# Mutating a minibinder against a thioesterase domain-containing protein

The target is a thioesterase domain-containing protein: MNGEELHYGVTALPELYKEWSATGMVANIGTRIVEVAYGKLVLEANMTAEAHGFPTSRGPIVHGGAIATIADEALASVAFTHAEEGETTVTADLKVDFLRPAKPGRLVARATLRHRTKRLAFCETTVEQGDGNIVAEARAVIAYVKA

The starting minibinder: GARVKGEADYDAKTKLLDLIAFLKPLDANGNVTPETNLLYLNLGADDVKVKDGKAKVKRKVDYPNKRYEIVFFVTIDGDSATAKAKVKELSENQ

A model of the two together, with the target as the first chain:
């Protein structure tokens, strides 16, 4: 018990996500943590035609903005697993490659922190639908700042 | 090496299975170090397959110095769940 050390960001993130999901963008996207570890994060969201859709002649697809949102959440949050108490993360740069259309339904973001400097994290994520079908890939530079 | 302890909780209302592993790396002398690495999983029906009230969940994790595979052996009985966890240190090629 005494002398134990925990990674604050990994320990804190599940509780913060419960708090964040009460209002705002996290609530509107409906994001849930599936897995969190040091430098690894899996999120899901159940996208609907009504809230997140874009109409096409073949039915609704998930709007690219909604896909970019879950990607940004995953990238900033995977960086947060390395955060210390008193820090938060902010996205400095985000690039999303939209590889194929997503239908309304479950999307899964699988994020990894690939490289860390003192003030920055370089993170990447896939966004998947179905059994590992990748609809988007993204990367970000995430900055650690005083909360 | 490492030592691991696993815990489980099951929420019958949401049908979500929480699995937590507490992993403590061993030092060169085989003693447990004070750092505790946490793996948290919150698994729904799309994330885990349960057969006869049992599930086996494996995850590979990268901690600062080492890569590990953690295996949860999960039992779900009505509204409750228990788990045991085992850990295996992986080489760079695993």
């Amino acid at each position: 018990m005494n002398g134990e050390e925990l990674h604050y960001g990994v320990t804190a993130l599940p509780e913060l996500y419960k708090e964040w999901s009460a209002t705002g963008m996290v609530a509107n996207i409906g994001t849930r943590i599936v897995e969190v570890a040091y430098g690894k994060l899996v999120l899901e969201a159940n996208m609907t035609a009504e809230a997140h859709g874009f109409p096409t002649s073949r039915g609704p697809i998930v709007h690219g903005g909604a896909i970019a949102t879950i990607a940004d959440e995953a990238l900033a949050s995977v960086a947060f697993t390395h955060a210390e108490e008193g820090e938060t993360t902010v996205t400095a740069d985000l690039k999303v490659d939209f590889l194929r259309p997503a239908k309304p339904g479950r999307l899964v973001a699988r994020a990894t922190l690939r490289h860390r400097t003192k003030r920055l994290a370089f993170c990447e994520t896939t966004v998947e639908q179905g059994d590992g079908n990748i609809v988007a890939e993204a990367r970000a530079v995430i900055a650690y700042v005083k909360a | 090496g490492a030592r691991v302890k696993g815990e489980a909780d099951y929420d019958a209302k949401t049908k979500l299975l929480d699995l937590i592993a507490f992993l403590k790396p061993l030092d060169a002398n085989g003693n447990v170090t004070p750092e505790t690495n946490l793996l948290y999983l919150n698994l729904g029906a799309d994330d885990v397959k349960v057969k006869d009230g049992k599930a086996k969940v494996k995850r590979k994790v990268d901690y600062p110095n080492k890569r590990y595979e953690i295996v949860f052996f999960v039992t779900i009985d009505g509204d409750s769940a228990t788990a045991k966890a085992k850990v295996k240190e992986l080489s760079e090629n695993q």

All structures and binding outcomes here are predicted by computation, not measured.

Candidate 1. The Leu41Asn variant is predicted to lose much of the starting design's affinity. Leu41, on the binder's third strand, rests against target Glu35; with asparagine, no reliable bound arrangement emerges. A polar amide may be a poor substitute for leucine's nonpolar surface here. The starting design remains the incumbent.

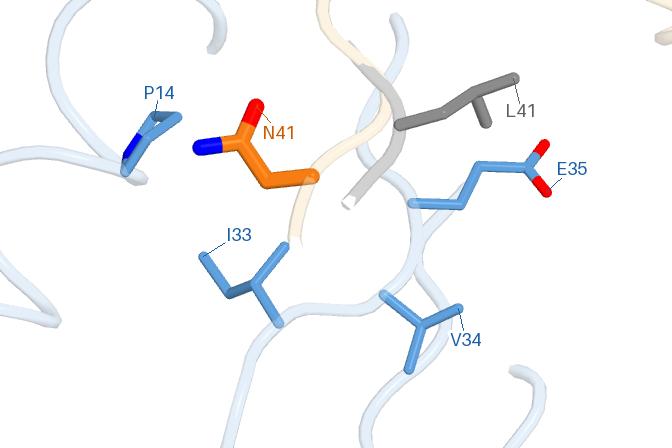
Leu41Asn overlaid on the earlier pose, with the old side chain gray, the new one orange, and target Pro14, Ile33, Val34 and Glu35 blue. Throughout, dashed lines are the polar contacts of just the one model drawn; the text follows the consensus of the predictions, so the two can differ.

Candidate 2. Phe22Arg improves predicted binding and becomes the incumbent. Neither residue at this second-strand position holds a consistent target contact. Elsewhere, binder Lys24 loses its salt bridge to target Glu4, and binder Arg59 stops nestling against target Glu35. The contacts do not explain the gain.

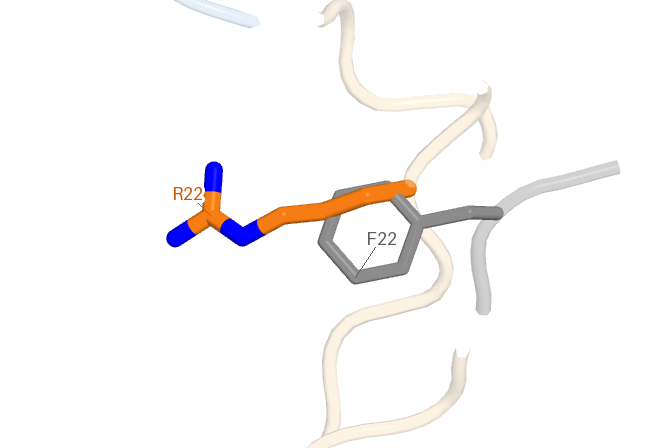
Phe22Arg, with no target residue close enough to draw.

Candidate 3. Leu43Val seems to hurt modelled binding badly and is dropped. Binder Leu43 only grazes target Arg32 and Val34, yet the shorter, beta-branched valine leaves no dependable pose. Leucine may matter more for supporting the end of the third strand than for touching the target.

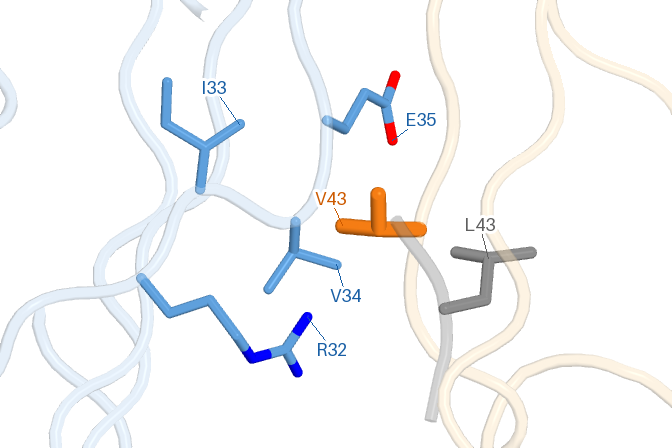
Leu43Val overlaid on the earlier pose, near target Arg32, Ile33, Val34 and Glu35.

Candidate 4. Tyr40Glu and Leu41Phe together yield a far looser predicted binder, so the incumbent stays. Binder Tyr40 lies against target Pro14, Ile33 and Val36 and shares a backbone hydrogen bond with Val36, while Leu41 meets target Glu35. The variant has no convincing docked position. A carboxylate should suit that hydrophobic patch poorly, but the bulkier phenylalanine could also be responsible.

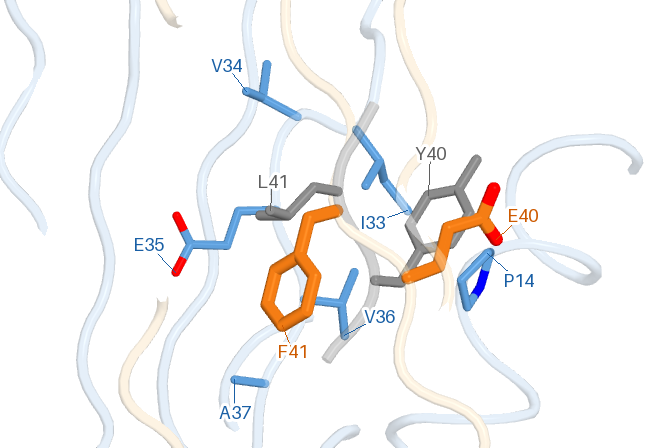
Tyr40Glu and Leu41Phe overlaid on the earlier pose, near target Pro14, Ile33, Glu35 and Val36.

Candidate 5. The variant with Leu39Ile and Tyr63Phe is predicted to be a much weaker binder than the incumbent and is set aside. Ile39 keeps leucine's contact with target Glu35 and adds Ala37, and binder Leu38 gains target Val10. On the fourth strand, Tyr63 hydrogen-bonds to the backbone of target Glu5 and leans on His7, whereas Phe63 holds no lasting contact. The missing hydroxyl is a plausible cause, though the mutations are not separated.

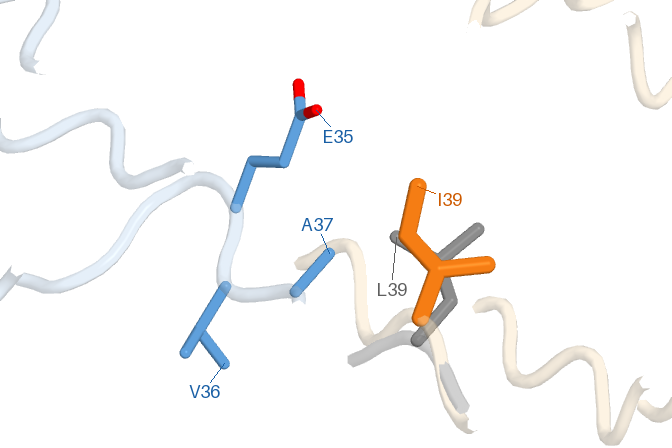
Leu39Ile beside target Glu35, Val36 and Ala37.

Candidate 6. The Leu43Asp variant is expected to lose a great deal of affinity and is not kept. Leucine's light touch on target Arg32 and Val34 gives way to an unresolved pose. Aspartate is charged and valine is not, but both are shorter than leucine, suggesting that its size and shape matter.

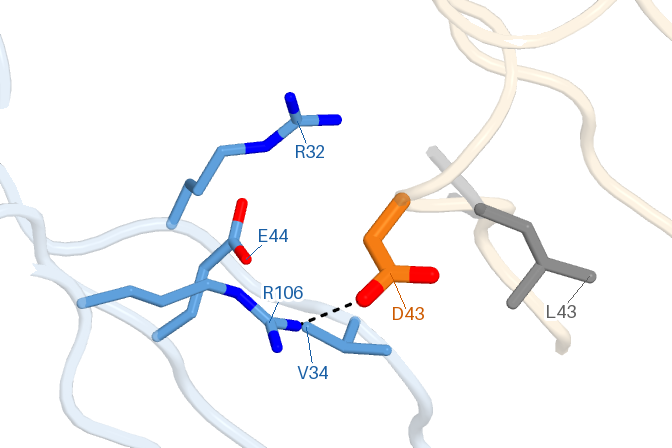
Leu43Asp near target Arg32, Val34, Glu44 and Arg106.

Candidate 7. Thr36Ala with Lys60Leu sharply weakens predicted binding, and the incumbent stands. Thr36, on the third strand, hydrogen-bonds to the backbone of target His7; Lys60, on the fourth, just brushes target Lys40. The variant cannot be placed reliably. Alanine's lack of a hydroxyl could explain this, although the lysine replacement may contribute.

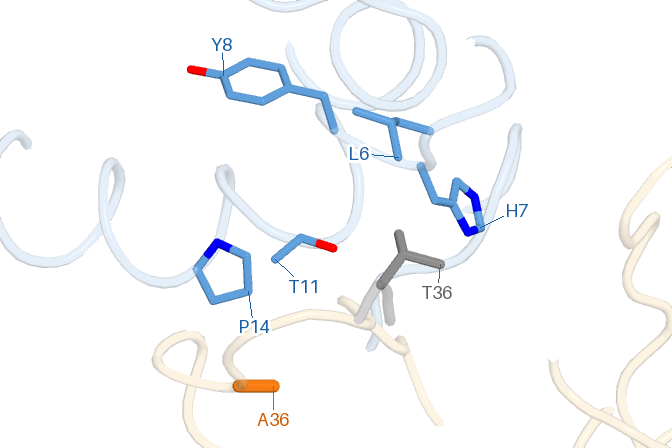
Thr36Ala overlaid on the earlier pose, near target Leu6, His7, Tyr8 and Thr11.

Candidate 8. Leu38Ile with Asp62Tyr seems not to matter for predicted binding, and neither is carried forward. Binder residue 38 skims target Val10, Val36, Ala37 and Tyr38 either way, losing only a faint contact with His7. Binder residue 62 stays marginal to target Tyr38. Such glancing contacts may leave room for substitution.

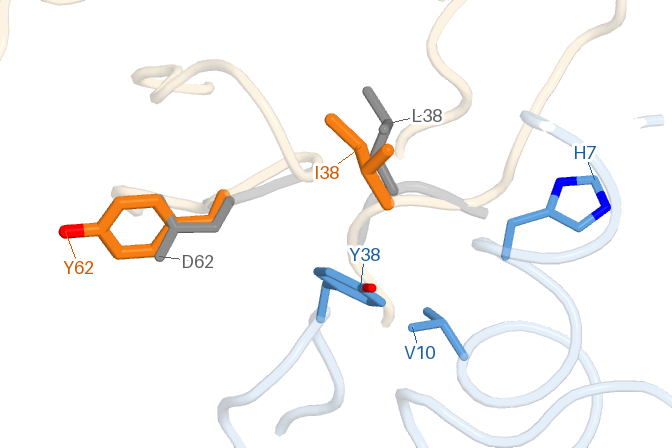
Leu38Ile and Asp62Tyr near target His7, Val10 and Tyr38.

Candidate 9. Asn42His yields a looser binder in the prediction and is discarded. Both third-strand residues make backbone hydrogen bonds with target Arg32 and Val34. Asparagine has an additional hydrogen bond to Arg32, which histidine trades for simple packing. The compact amide may fit this polar spot better than a ring.

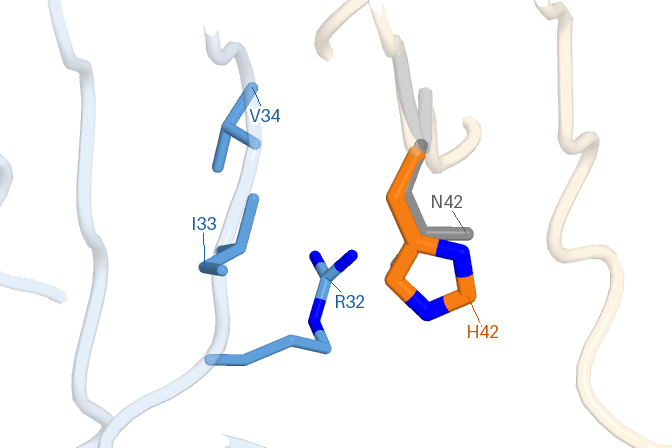
Asn42His beside target Arg32, Ile33 and Val34.

Candidate 10. The Asp47Glu variant is a stronger predicted binder and takes over as incumbent. This binder loop residue keeps its salt bridges to target Arg32 and Arg106 and now also meets Val34, while neighboring Asp46 gains a salt bridge to Arg106. The extra methylene may help the loop settle against the arginines, despite bringing like charge near target Glu44.

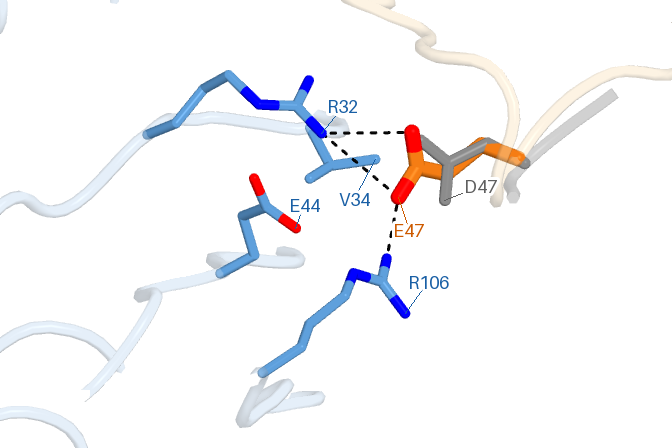
Asp47Glu among target Arg32, Val34, Glu44 and Arg106.

Candidate 11. The variant with Asn37Asp and Glu47Asp is predicted to lose affinity and is not adopted. Binder Asn37 sits against target Val10 and Thr11, with a backbone hydrogen bond to Thr11; Asp37 merely grazes His7, and the pose shifts. Asp47 retains glutamate's contacts. Charge at 37 may disfavor that partly nonpolar helix surface, but the variant also undoes the previous gain, so the cause is unclear.

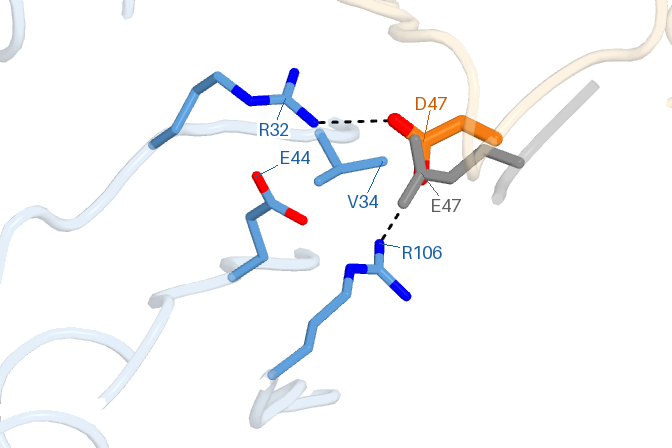
Glu47Asp among target Arg32, Val34, Glu44 and Arg106.

Candidate 12. Leu43Asp, now in the Glu47 background, greatly weakens computed binding and is dropped. Leucine again makes only slight contact with target Arg32 and Val34, and aspartate again leaves the pose uncertain, consistent with a structural role for leucine.

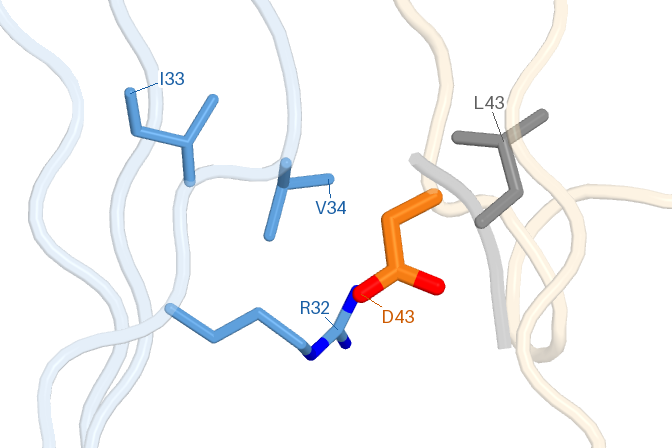
Leu43Asp overlaid on the earlier pose, near target Arg32, Ile33 and Val34.

Candidate 13. The binder mutation Glu35Ala seems to make little difference to predicted binding, so the incumbent keeps its glutamate. Neither side chain at this loop position engages the target consistently, which probably explains why the charge is dispensable.

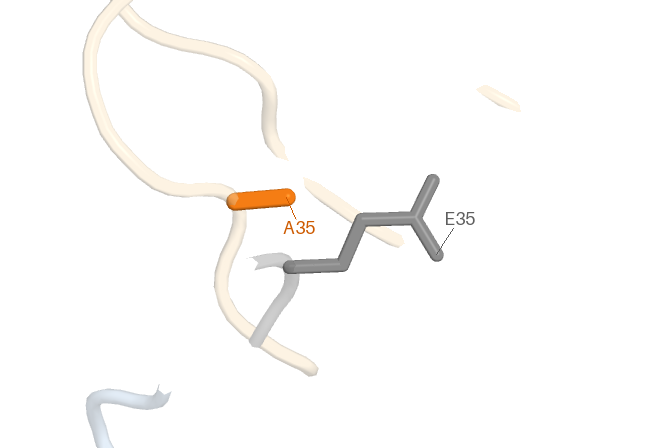
Glu35Ala, with the old binder overlaid on the new pose and no target residue close enough to draw.

Candidate 14. Asp18Thr with Pro64Ala yields a tighter predicted binder, the new incumbent. Position 18, on the second strand, has no stable target contact before or after. In a binder loop, Pro64 lies against target His7 and Tyr38, whereas Ala64 makes a backbone hydrogen bond to Glu5. Binder Leu23 gains target Met1 and Gly3, and Leu38 gains Met1, although Asn42 loses its additional hydrogen bond to Arg32. Removing proline frees a backbone NH and may help accommodate the target's N-terminal tail, but neither mutation is tested alone.

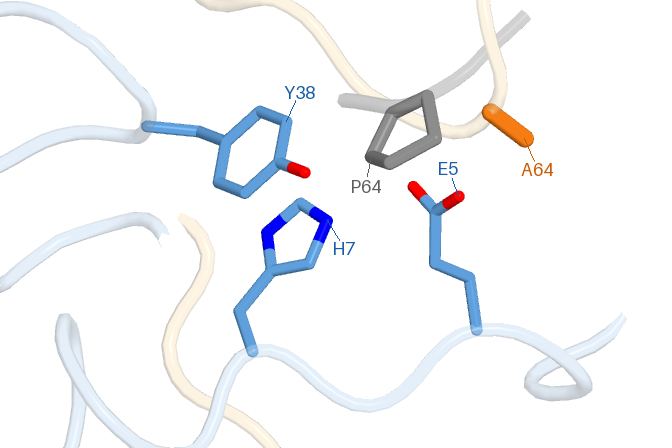
Pro64Ala near target Glu5, His7 and Tyr38.

Candidate 15. The Ala64Trp variant is a weaker predicted binder than the incumbent, and alanine stays. The backbone hydrogen bond to target Glu5 disappears, and tryptophan finds no persistent partner. Binder Leu23 loses target Met1 and Gly3, and Pro34 loses Leu6, though Lys60 gains a backbone hydrogen bond to target Lys40. The large indole may crowd the tail out of place.

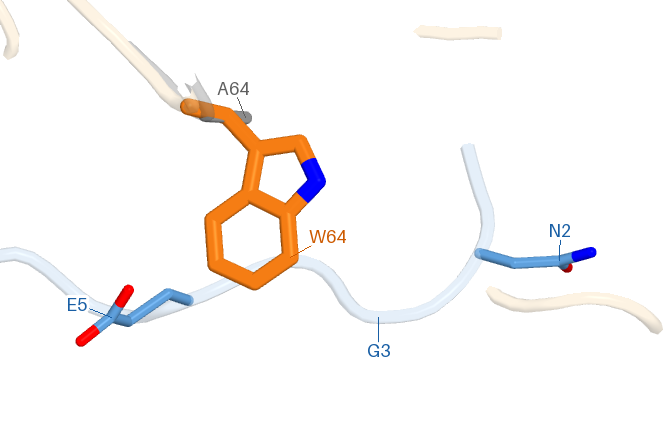
Ala64Trp near target Asn2, Gly3 and Glu5.

Candidate 16. The variant with Pro34Leu and Tyr63Trp is expected to lose much of its affinity and is not kept. Binder loop residue Pro34 rests on target Leu6; leucine only skims Gly3, Glu4 and Glu5. Tyr63 contacts target Met1, Glu5 and His7 and hydrogen-bonds to the Glu4 and Glu5 backbone; tryptophan retains only His7. Binder Leu23 also loses the tail, and Asn37 its hydrogen bond to target Thr11. Either mutation could be loosening the hold on the target's N-terminus.

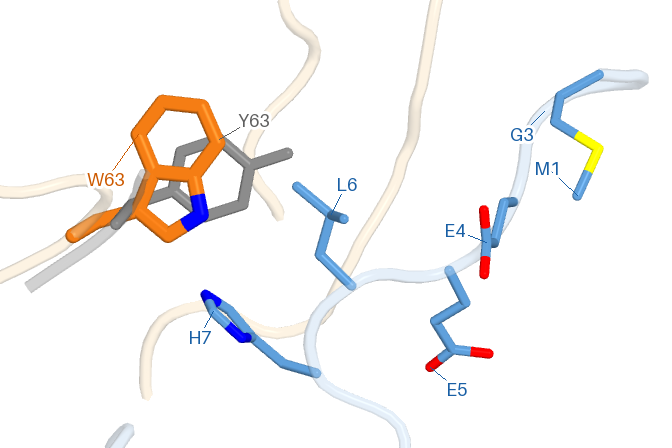
Tyr63Trp beside target Met1, Glu4, Glu5 and His7.

The best design is candidate 14, which carries Asp18Thr, Phe22Arg, Asp47Glu and Pro64Ala. It has a confidently modelled interface and is predicted to bind far better than the start.

Its sequence: GARVKGEADYDAKTKLLTLIARLKPLDANGNVTPETNLLYLNLGADEVKVKDGKAKVKRKVDYANKRYEIVFFVTIDGDSATAKAKVKELSENQ

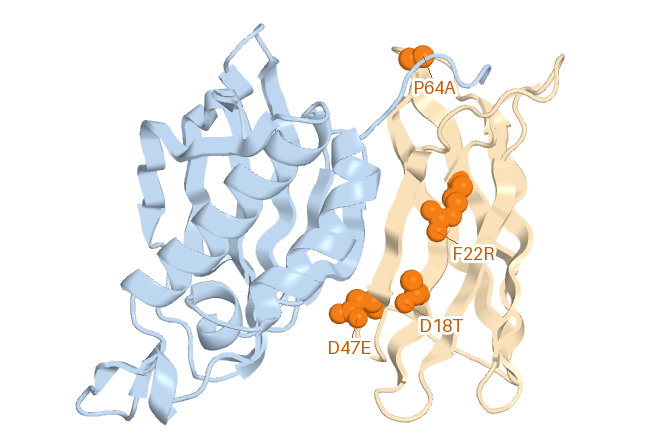
The final complex, with the target pale blue, the binder pale orange and side chains that differ from the start as orange spheres.

Against this target, the predictions favor a binder strand that pairs with target Val34 and Val36 through backbone hydrogen bonds. Along it, they favor Tyr40 over the hydrophobic Pro14, Ile33 and Val36 patch, leucines at 39 and 41 beside target Glu35, a compact amide at 42, and leucine at 43 despite its sparse contacts. Binder Arg59 adds a salt bridge to Glu35. Target Arg32 and Arg106 suit an acidic loop, with Asp46 and preferably glutamate at 47.

The target's N-terminal region appears to want nonpolar contacts from binder Leu23 and Pro34, hydroxyls at Thr36 and Tyr63 to meet its backbone, neutral Asn37 against its helix, and a small residue at 64. The predictions most directly disfavor asparagine at 41, histidine at 42, valine or aspartate at 43, and tryptophan at 64. Replacing residues 34, 36, 37, 39, 40 or 63 also looks risky, though that evidence comes only from paired mutations.